Side-chain replacements in a nanobody against a Cellulosimicrobium protein

The target was a carbohydrate-binding domain-containing protein from Cellulosimicrobium sp. CUA-896, possibly just one domain of it.

Target sequence: MTSHAADGIVSKDGLVIAGGDLTVDAGDDGVRGKDYLVVTGGTLDVTAAADGLKSTEDGDEALGFVDLRGGSVTITSGDDGVQAVTDVIVSGGTLDVVAAGGAGETVADDASAKGLKGDVGVVVGDDAAVTVDAADDGLHANGAVAISGGSVSLASGTTACTPTAT

The binder was a nanobody of 119 residues, which started as: QVQLVESGGGLVQPGGSLRLSCAASGSISFINLMGWYRQAPGEQRESVASMYSNKHIFYADSVKGRFTISRDNAKNTVALQMNSLKPEDTAVYYCHALVRSGGSLSEYWGQGTQVTVSS

The two are predicted to dock like this:
């Protein structure tokens, strides 16, 4: 699936990608699920002018998350790679993010340009393989970053993990 | 911190049933997700079934229609009813949870329980 409109794939509720070979080229956000965005399998290749993957529900602590559980996800974003108003969770699979051109790029004054940005938390699980190359922070949470295991490689223009991972 | 304790594994004949249970204990504000993974010898660990706090459920294709996940939020438990078991379901089954404790969300695993399906 290829989109040249503002947002690529949008759900006003939850969005689940369970398989397939999806290519998204979006003029704004790549893939957005309001209540949640979950990827369980398949190959997802996202190029987005703004955020790559996004979840926006801020009225319920049980929602507004992105959970990448499996599959192969590649993101090239103009701003954040993955953004969630609660948590960004990478519990399995392979995730490769280049945000805002990567660590060598100048961050615009109004840009976030983070690899993974969770307003509450960022969690990388034992079974995940994560590579991030971000113009600003690699992993960013307003609460906590937790890396329980997995393979994590971060390049950032500012700070690899904000706050320091536990 | 948080501990996950599984029970209910064992040896069963093909076509039989087992029920796995897992209880979470410790400093728990909120459980985002509870579920089950499994790992057979020589294979990568795979998700079997998971239930988010919003009641959304995921099943692996290989178990749909045969396995049923349920949660009891008051007891912080998750169960997996496994029916019509096949030799291919033989694996160590691990309880898995994403738990918020204080402000932090973290991943936790149980010790695993063996399920063996053999004639």
């Amino acid at each position: 699936m290829t989109s040249h409109a503002a947002d690529g794939i949008v759900s006003k509720d939850g969005l689940v990608i369970a398989g397939g070979d999806l290519t998204v080229d979006a003029g704004d956000d790549g893939v957005r699920g309001k209540d949640y965005l979950v990827v369980t399998g398949g190959t997802l290749d996202v190029t987005a002018a703004a955020d790559g993957l996004k979840s926006t529900e801020d009225g319920d602590e049980a929602l507004g998350f992105v959970d990448l559980r499996g599959g192969s996800v590649t993101i090239t974003s103009g701003d954040d790679g993955v953004q969630a108003v609660t948590d960004v969770i990478v519990s399995g699979g392979t995730l490769d993010v280049v945000a805002a051109g990567g660590a060598g790029e100048t961050v615009a004054d109004d840009a976030s340009a983070k690899g993974l940005k969770g307003d509450v938390g960022v969690v990388v699980g034992d079974d995940a393989a994560v590579t991030v190359d971000a113009a600003d922070d690699g992993l960013h949470a307003n609460g906590a970053v937790a890396i329980s295991g997995g393979s994590v490689s971060l390049a950032s223009g500012t700070t690899a993990c904000t706050p320091t991972a536990t | 911190q948080v501990q996950l304790v599984e029970s209910g594994g064992g040896l069963v004949q093909p076509g039989g049933s087992l029920r796995l249970s897992c209880a979470a204990s410790g400093s728990i504000s909120f459980i985002n997700l509870m579920g089950w993974y499994r790992q057979a010898p020589g294979e990568q660990r795979e998700s079997v079934a998971s239930m988010y706090s919003n009641k959304h459920i995921f099943y692996a294709d290989s178990v749909k229609g045969r396995f049923t996940i349920s949660r009891d939020n008051a007891k912080n438990t998750v169960a997996l009813q496994m029916n019509s078991l096949k030799p291919e379901d033989t694996a160590v089954y691990y309880c898995h949870a994403l738990v918020r404790s204080g402000g932090s969300l973290s991943e936790y695993w149980g010790q695993g329980t063996q399920v063996t399906v053999s004639s």

The target site spanned strands and loops, mixing nonpolar residues such as Phe65, Ile89 and Val123 with charged ones such as Asp67, Arg69 and Asp87. All structures and binding effects here were model predictions, and experiments might show something different. Each mutant was made from and compared with the reference, the best design up to that point.

Arg100Lys, in the binder's CDR3 loop, was predicted to make it stick less tightly. Lysine kept the salt bridge to target Asp87, while binder Tyr52 lost touch with target Val38. The contacts did not fully explain the drop, but charge alone seemed insufficient here.

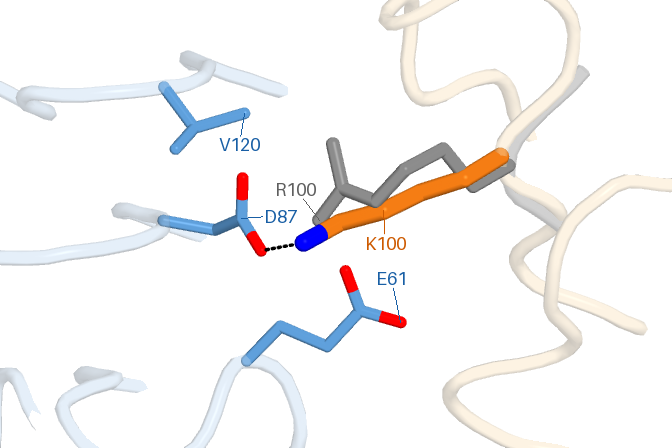
Arg100Lys near target Glu61, Asp87 and Val120, with the old side chain gray, the new one orange and target residues blue. Here and below, any dashes link polar atoms that lie close in one sampled model; the discussion ignores those that don't recur across predictions.

With Ser50Arg, in CDR2, predicted affinity fell far below the reference. Serine had hydrogen-bonded to target Arg69, and the mutant could not be placed reliably on the target. A long, positive side chain probably crowded and repelled that arginine.

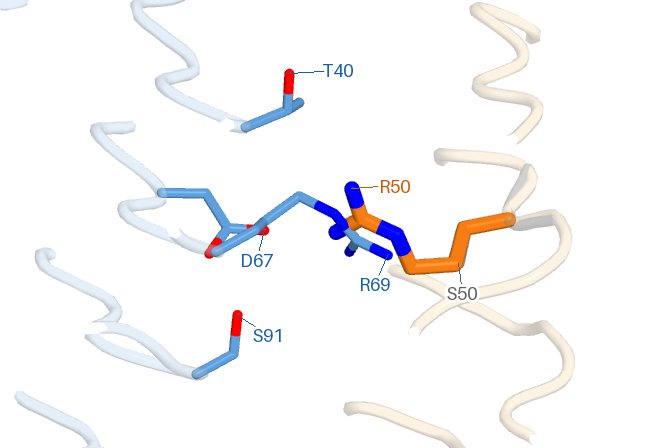
Ser50Arg laid onto the earlier design's pose, with target Thr40, Asp67, Arg69 and Ser91.

Phe30Trp, in CDR1, left the binder about equally potent in the model. The larger ring kept contact with target Ala62 and reached Glu61. Elsewhere, binder Tyr52 gained a hydrogen bond to target Arg69, and binder His56 lost target Val16. The starting design remained the reference.

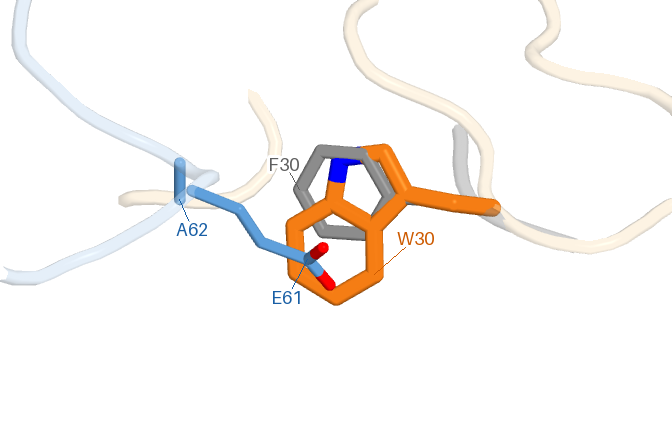
Phe30Trp beside target Glu61 and Ala62.

Asn32Arg, also in CDR1, made the modelled binder stick more tightly. Asparagine had only grazed target Phe65 and Ile89. Arginine lay against Phe65, hydrogen-bonded to target Thr86 and the backbone of Glu61 and Ala62, and formed a salt bridge with Asp87. Its length and charge likely suited this oxygen-rich patch, and the mutant became the reference.

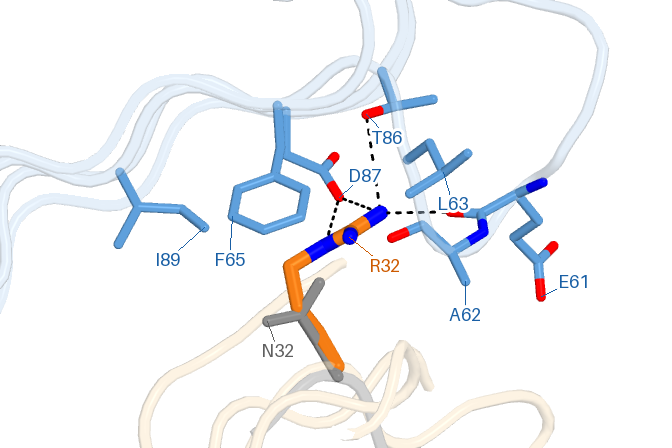
Asn32Arg among target Glu61, Ala62, Phe65, Thr86 and Asp87.

For Tyr52Thr, in CDR2, computed affinity was greatly diminished. Tyrosine had rested against target Phe65 and Asp67 and hydrogen-bonded to Asp67 and Arg69. Threonine kept only Phe65, and binder Ser50 also lost its bond to target Arg69. Both side chains carry a hydroxyl, but threonine presumably lacked the reach, and new contacts elsewhere did not compensate.

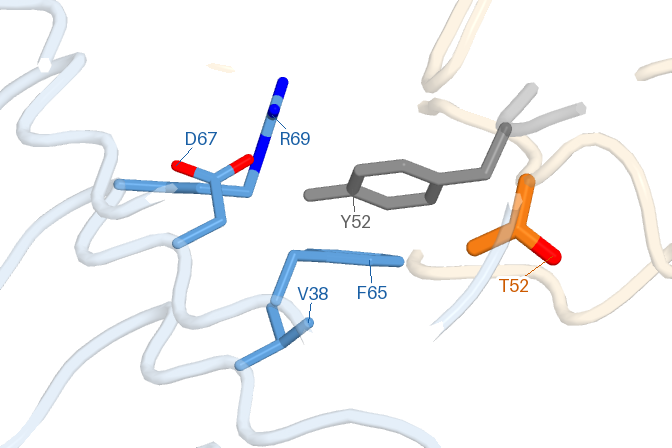
Tyr52Thr with target Val38, Phe65, Asp67 and Arg69.

Asn54Asp, in CDR2, rendered the binder about as potent as the reference in the prediction. The two similarly shaped residues both leaned on target Leu63, and the added charge found no partner. The replacement was not kept.

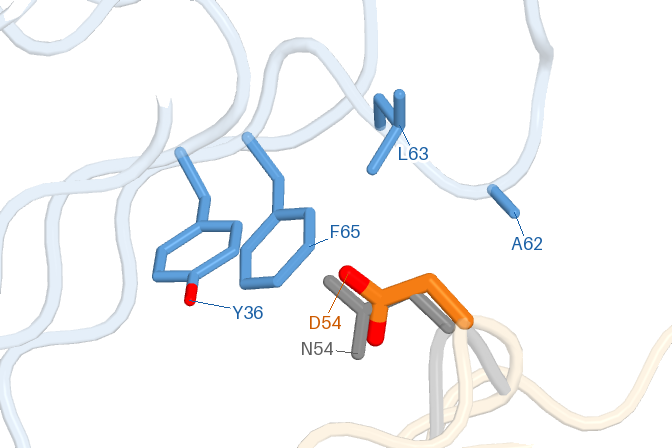
Asn54Asp near target Tyr36, Ala62, Leu63 and Phe65.

Put simply, Phe58Ile in CDR2 tightened predicted binding. Phenylalanine had touched target Val16, Val38 and Thr40, whereas isoleucine kept only Thr40. Binder Arg32 gained contact with target Ile89, but the contacts gave no clear reason for the improvement. This mutant became the reference.

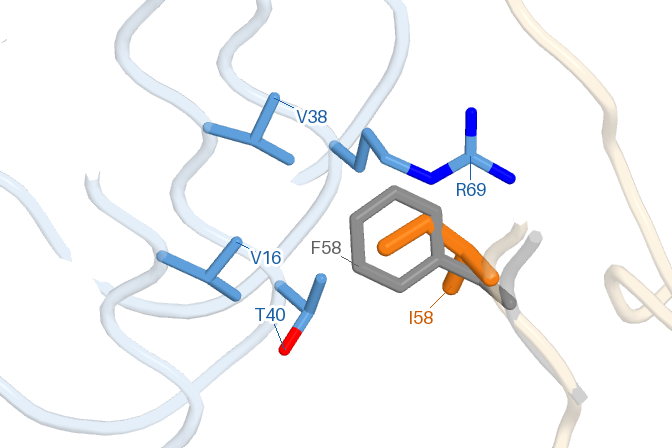
Phe58Ile with target Val16, Val38, Thr40 and Arg69.

With Arg32Asp, predicted affinity dropped below the reference. Arginine's hydrogen bonds, nonpolar contacts and salt bridge disappeared, leaving a negative charge near target Asp87. Lost interactions and repulsion probably both contributed.

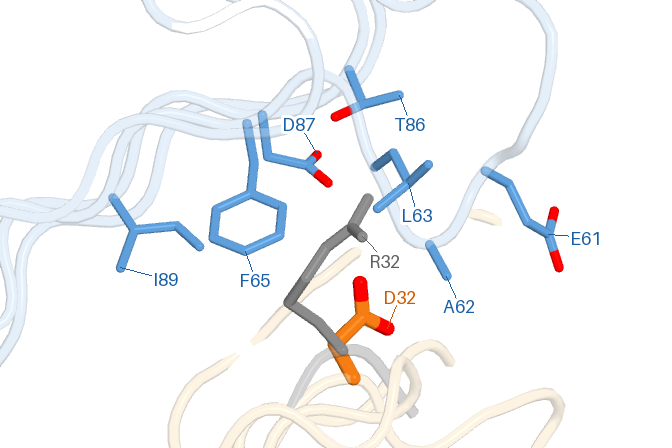
Arg32Asp among target Glu61, Ala62, Thr86 and Asp87.

Leu98Pro, in CDR3, left the binder far less potent in the model. Leucine had sat against target Ile89, and the mutant had no dependable binding arrangement. Proline restricts the backbone and lacks an amide hydrogen, so it may have distorted the base of the loop.

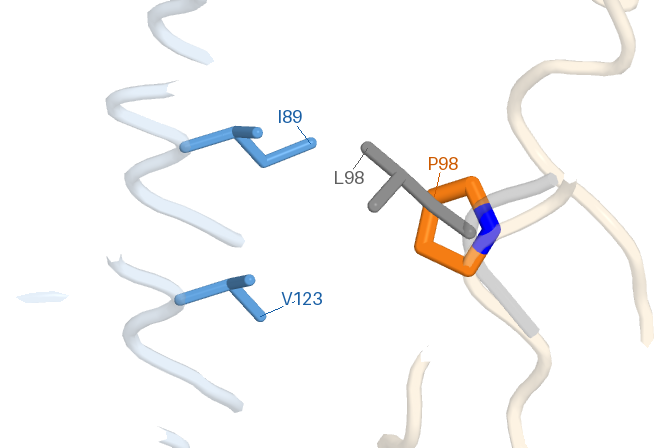
Leu98Pro beside target Ile89 and Val123.

Leu105Arg, in CDR3, was predicted to make the binder stick much less tightly. Leucine had nestled against target Asp87, Ile89 and Val123, while arginine merely brushed Ala146. Binder Glu107 also lost its hydrogen bond to target Ser148. Despite the nearby aspartate, this spot apparently needed a nonpolar side chain.

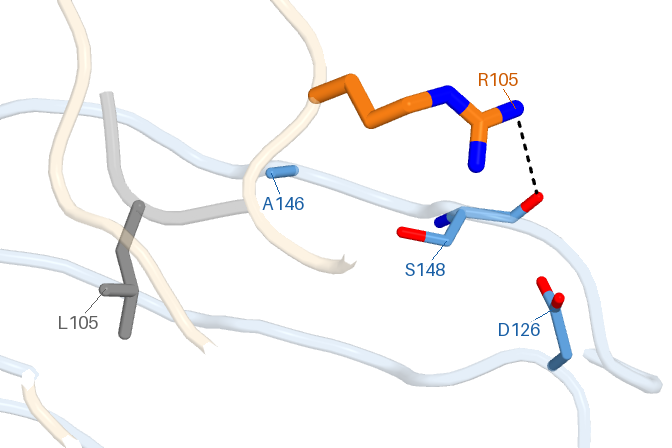
Leu105Arg with the old binder laid onto the new pose, showing target Asp126, Ala146 and Ser148.

For Arg32Thr, computed affinity was diminished. Threonine only skimmed target Asp87 and Ile89, making none of arginine's hydrogen bonds or its salt bridge. That a neutral residue also fell short suggested that avoiding repulsion was not enough.

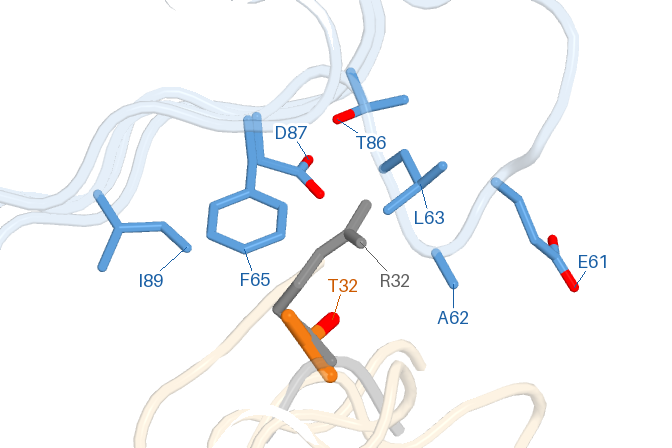
Arg32Thr among target Glu61, Phe65, Asp87 and Ile89.

Ser104Val, in CDR3, rendered the binder more potent in the prediction. Serine had hardly reached target Ala144, whereas valine settled against it. Pairing two nonpolar side chains plausibly explained the gain, which came even though binder Tyr52 lost its hydrogen bond to target Arg69. This mutant became the reference.

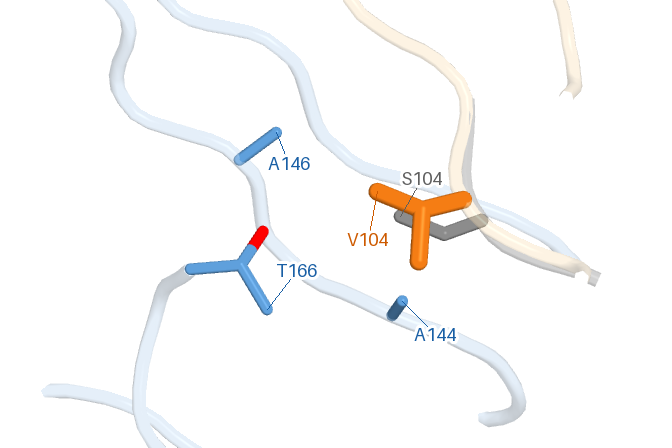
Ser104Val near target Ala144, Ala146 and Thr166.

Leu105Arg, now next to binder Val104, made the modelled binder hold on far less tightly. Leucine had still been touching target Asp87, Ile89 and Val123, and this time no trustworthy placement emerged. The new neighbor evidently did not make room for a charge.

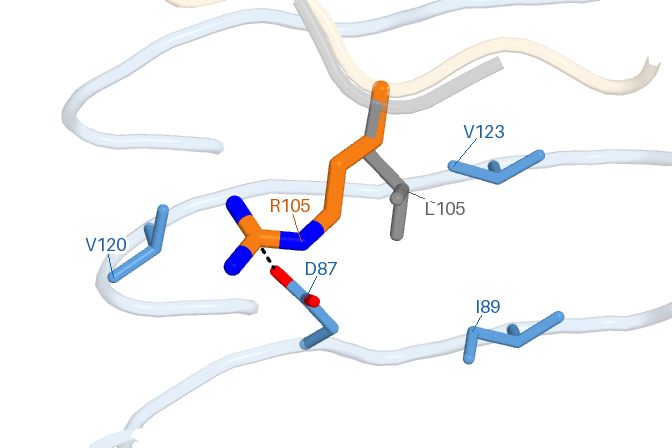
Leu105Arg with target Asp87, Ile89, Val120 and Val123.

With Arg100Pro, predicted affinity fell sharply, and the binder's position on the target became uncertain. Proline could not supply arginine's salt bridge to target Asp87. It may also have bent CDR3 out of shape, which would fit a heavier loss than lysine had caused.

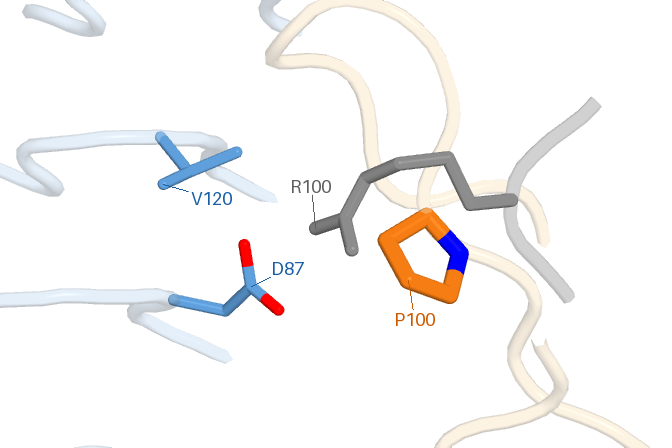
Arg100Pro laid onto the earlier design's pose, with target Asp87 and Val120.

Leu33Tyr, in CDR1, left the binder less potent in the model. Leucine had made only glancing contact with target Asp67 and Arg69, while tyrosine pressed against Arg69 and hydrogen-bonded to it. These contacts did not explain the loss, a reminder that an extra bond need not improve a design.

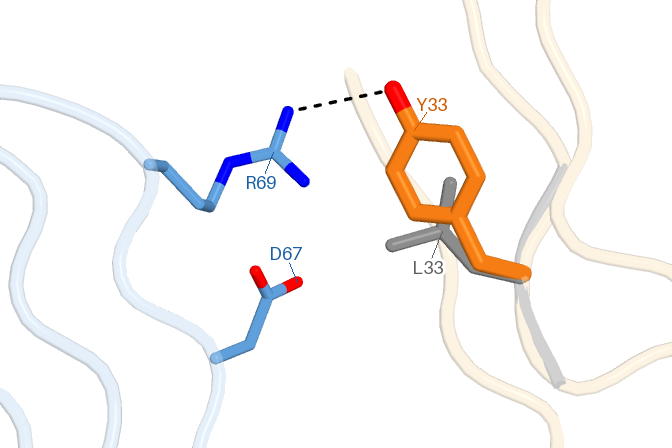
Leu33Tyr beside target Asp67 and Arg69.

After Asn54Ser, the binder was expected to stick much as before. Asparagine had rested on target Ala62 and Leu63, which serine only brushed, and binder Tyr52 regained its bond to target Arg69. Close contact at position 54 seemed to matter little, and the reference stayed.

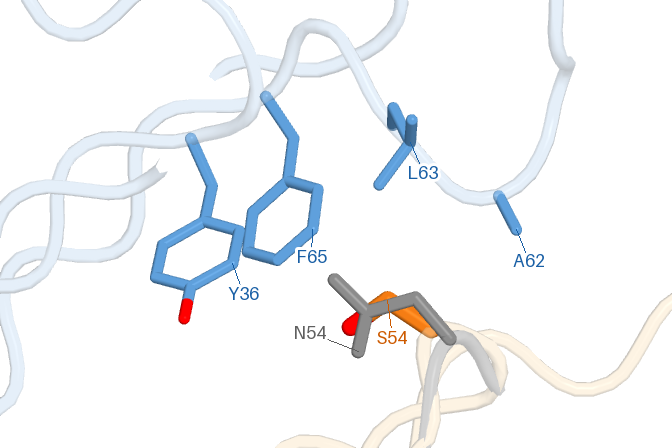
Asn54Ser near target Tyr36, Ala62, Leu63 and Phe65.

With Arg32Lys, predicted affinity was roughly retained. Lysine lost the hydrogen bonds to target Ala62 and Thr86 but kept the Glu61 backbone bond, the Asp87 salt bridge and contact with Phe65 and Ile89. Length and positive charge therefore looked like the essential features. Arginine stayed in the reference.

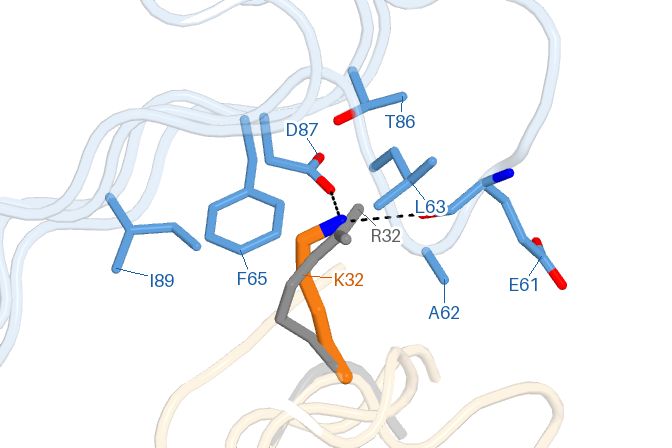
Arg32Lys among target Glu61, Phe65, Thr86, Asp87 and Ile89.

The best design overall combined Asn32Arg, Phe58Ile and Ser104Val. It was predicted to bind far better than the starting nanobody, with a confidently modelled interface.

Final sequence: QVQLVESGGGLVQPGGSLRLSCAASGSISFIRLMGWYRQAPGEQRESVASMYSNKHIIYADSVKGRFTISRDNAKNTVALQMNSLKPEDTAVYYCHALVRSGGVLSEYWGQGTQVTVSS

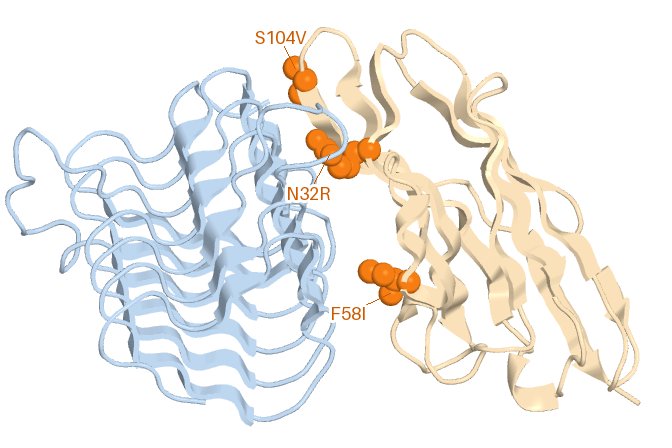
The whole final complex, with the target pale blue, the binder pale orange and the side chains changed by Asn32Arg, Phe58Ile and Ser104Val as orange spheres.

Taken together, the predictions favored long, positive binder side chains around target Asp87: arginine or lysine at position 32, and arginine at 100. Beside them, they favored nonpolar CDR3 residues, with Leu98 and Leu105 covering the target's Ile89 and Val123 patch and Val104 meeting target Ala144. In CDR2, they preferred tyrosine at 52 to reach target Phe65 and Asp67, a small serine at 50 next to target Arg69, and isoleucine over phenylalanine at 58. Binder positions 30 and 54 tolerated the replacements tried.

The binder changes to avoid, by the same predictions, were short side chains at 32 or 52, arginine at 50 or 105, tyrosine at 33, and proline at 98 or 100.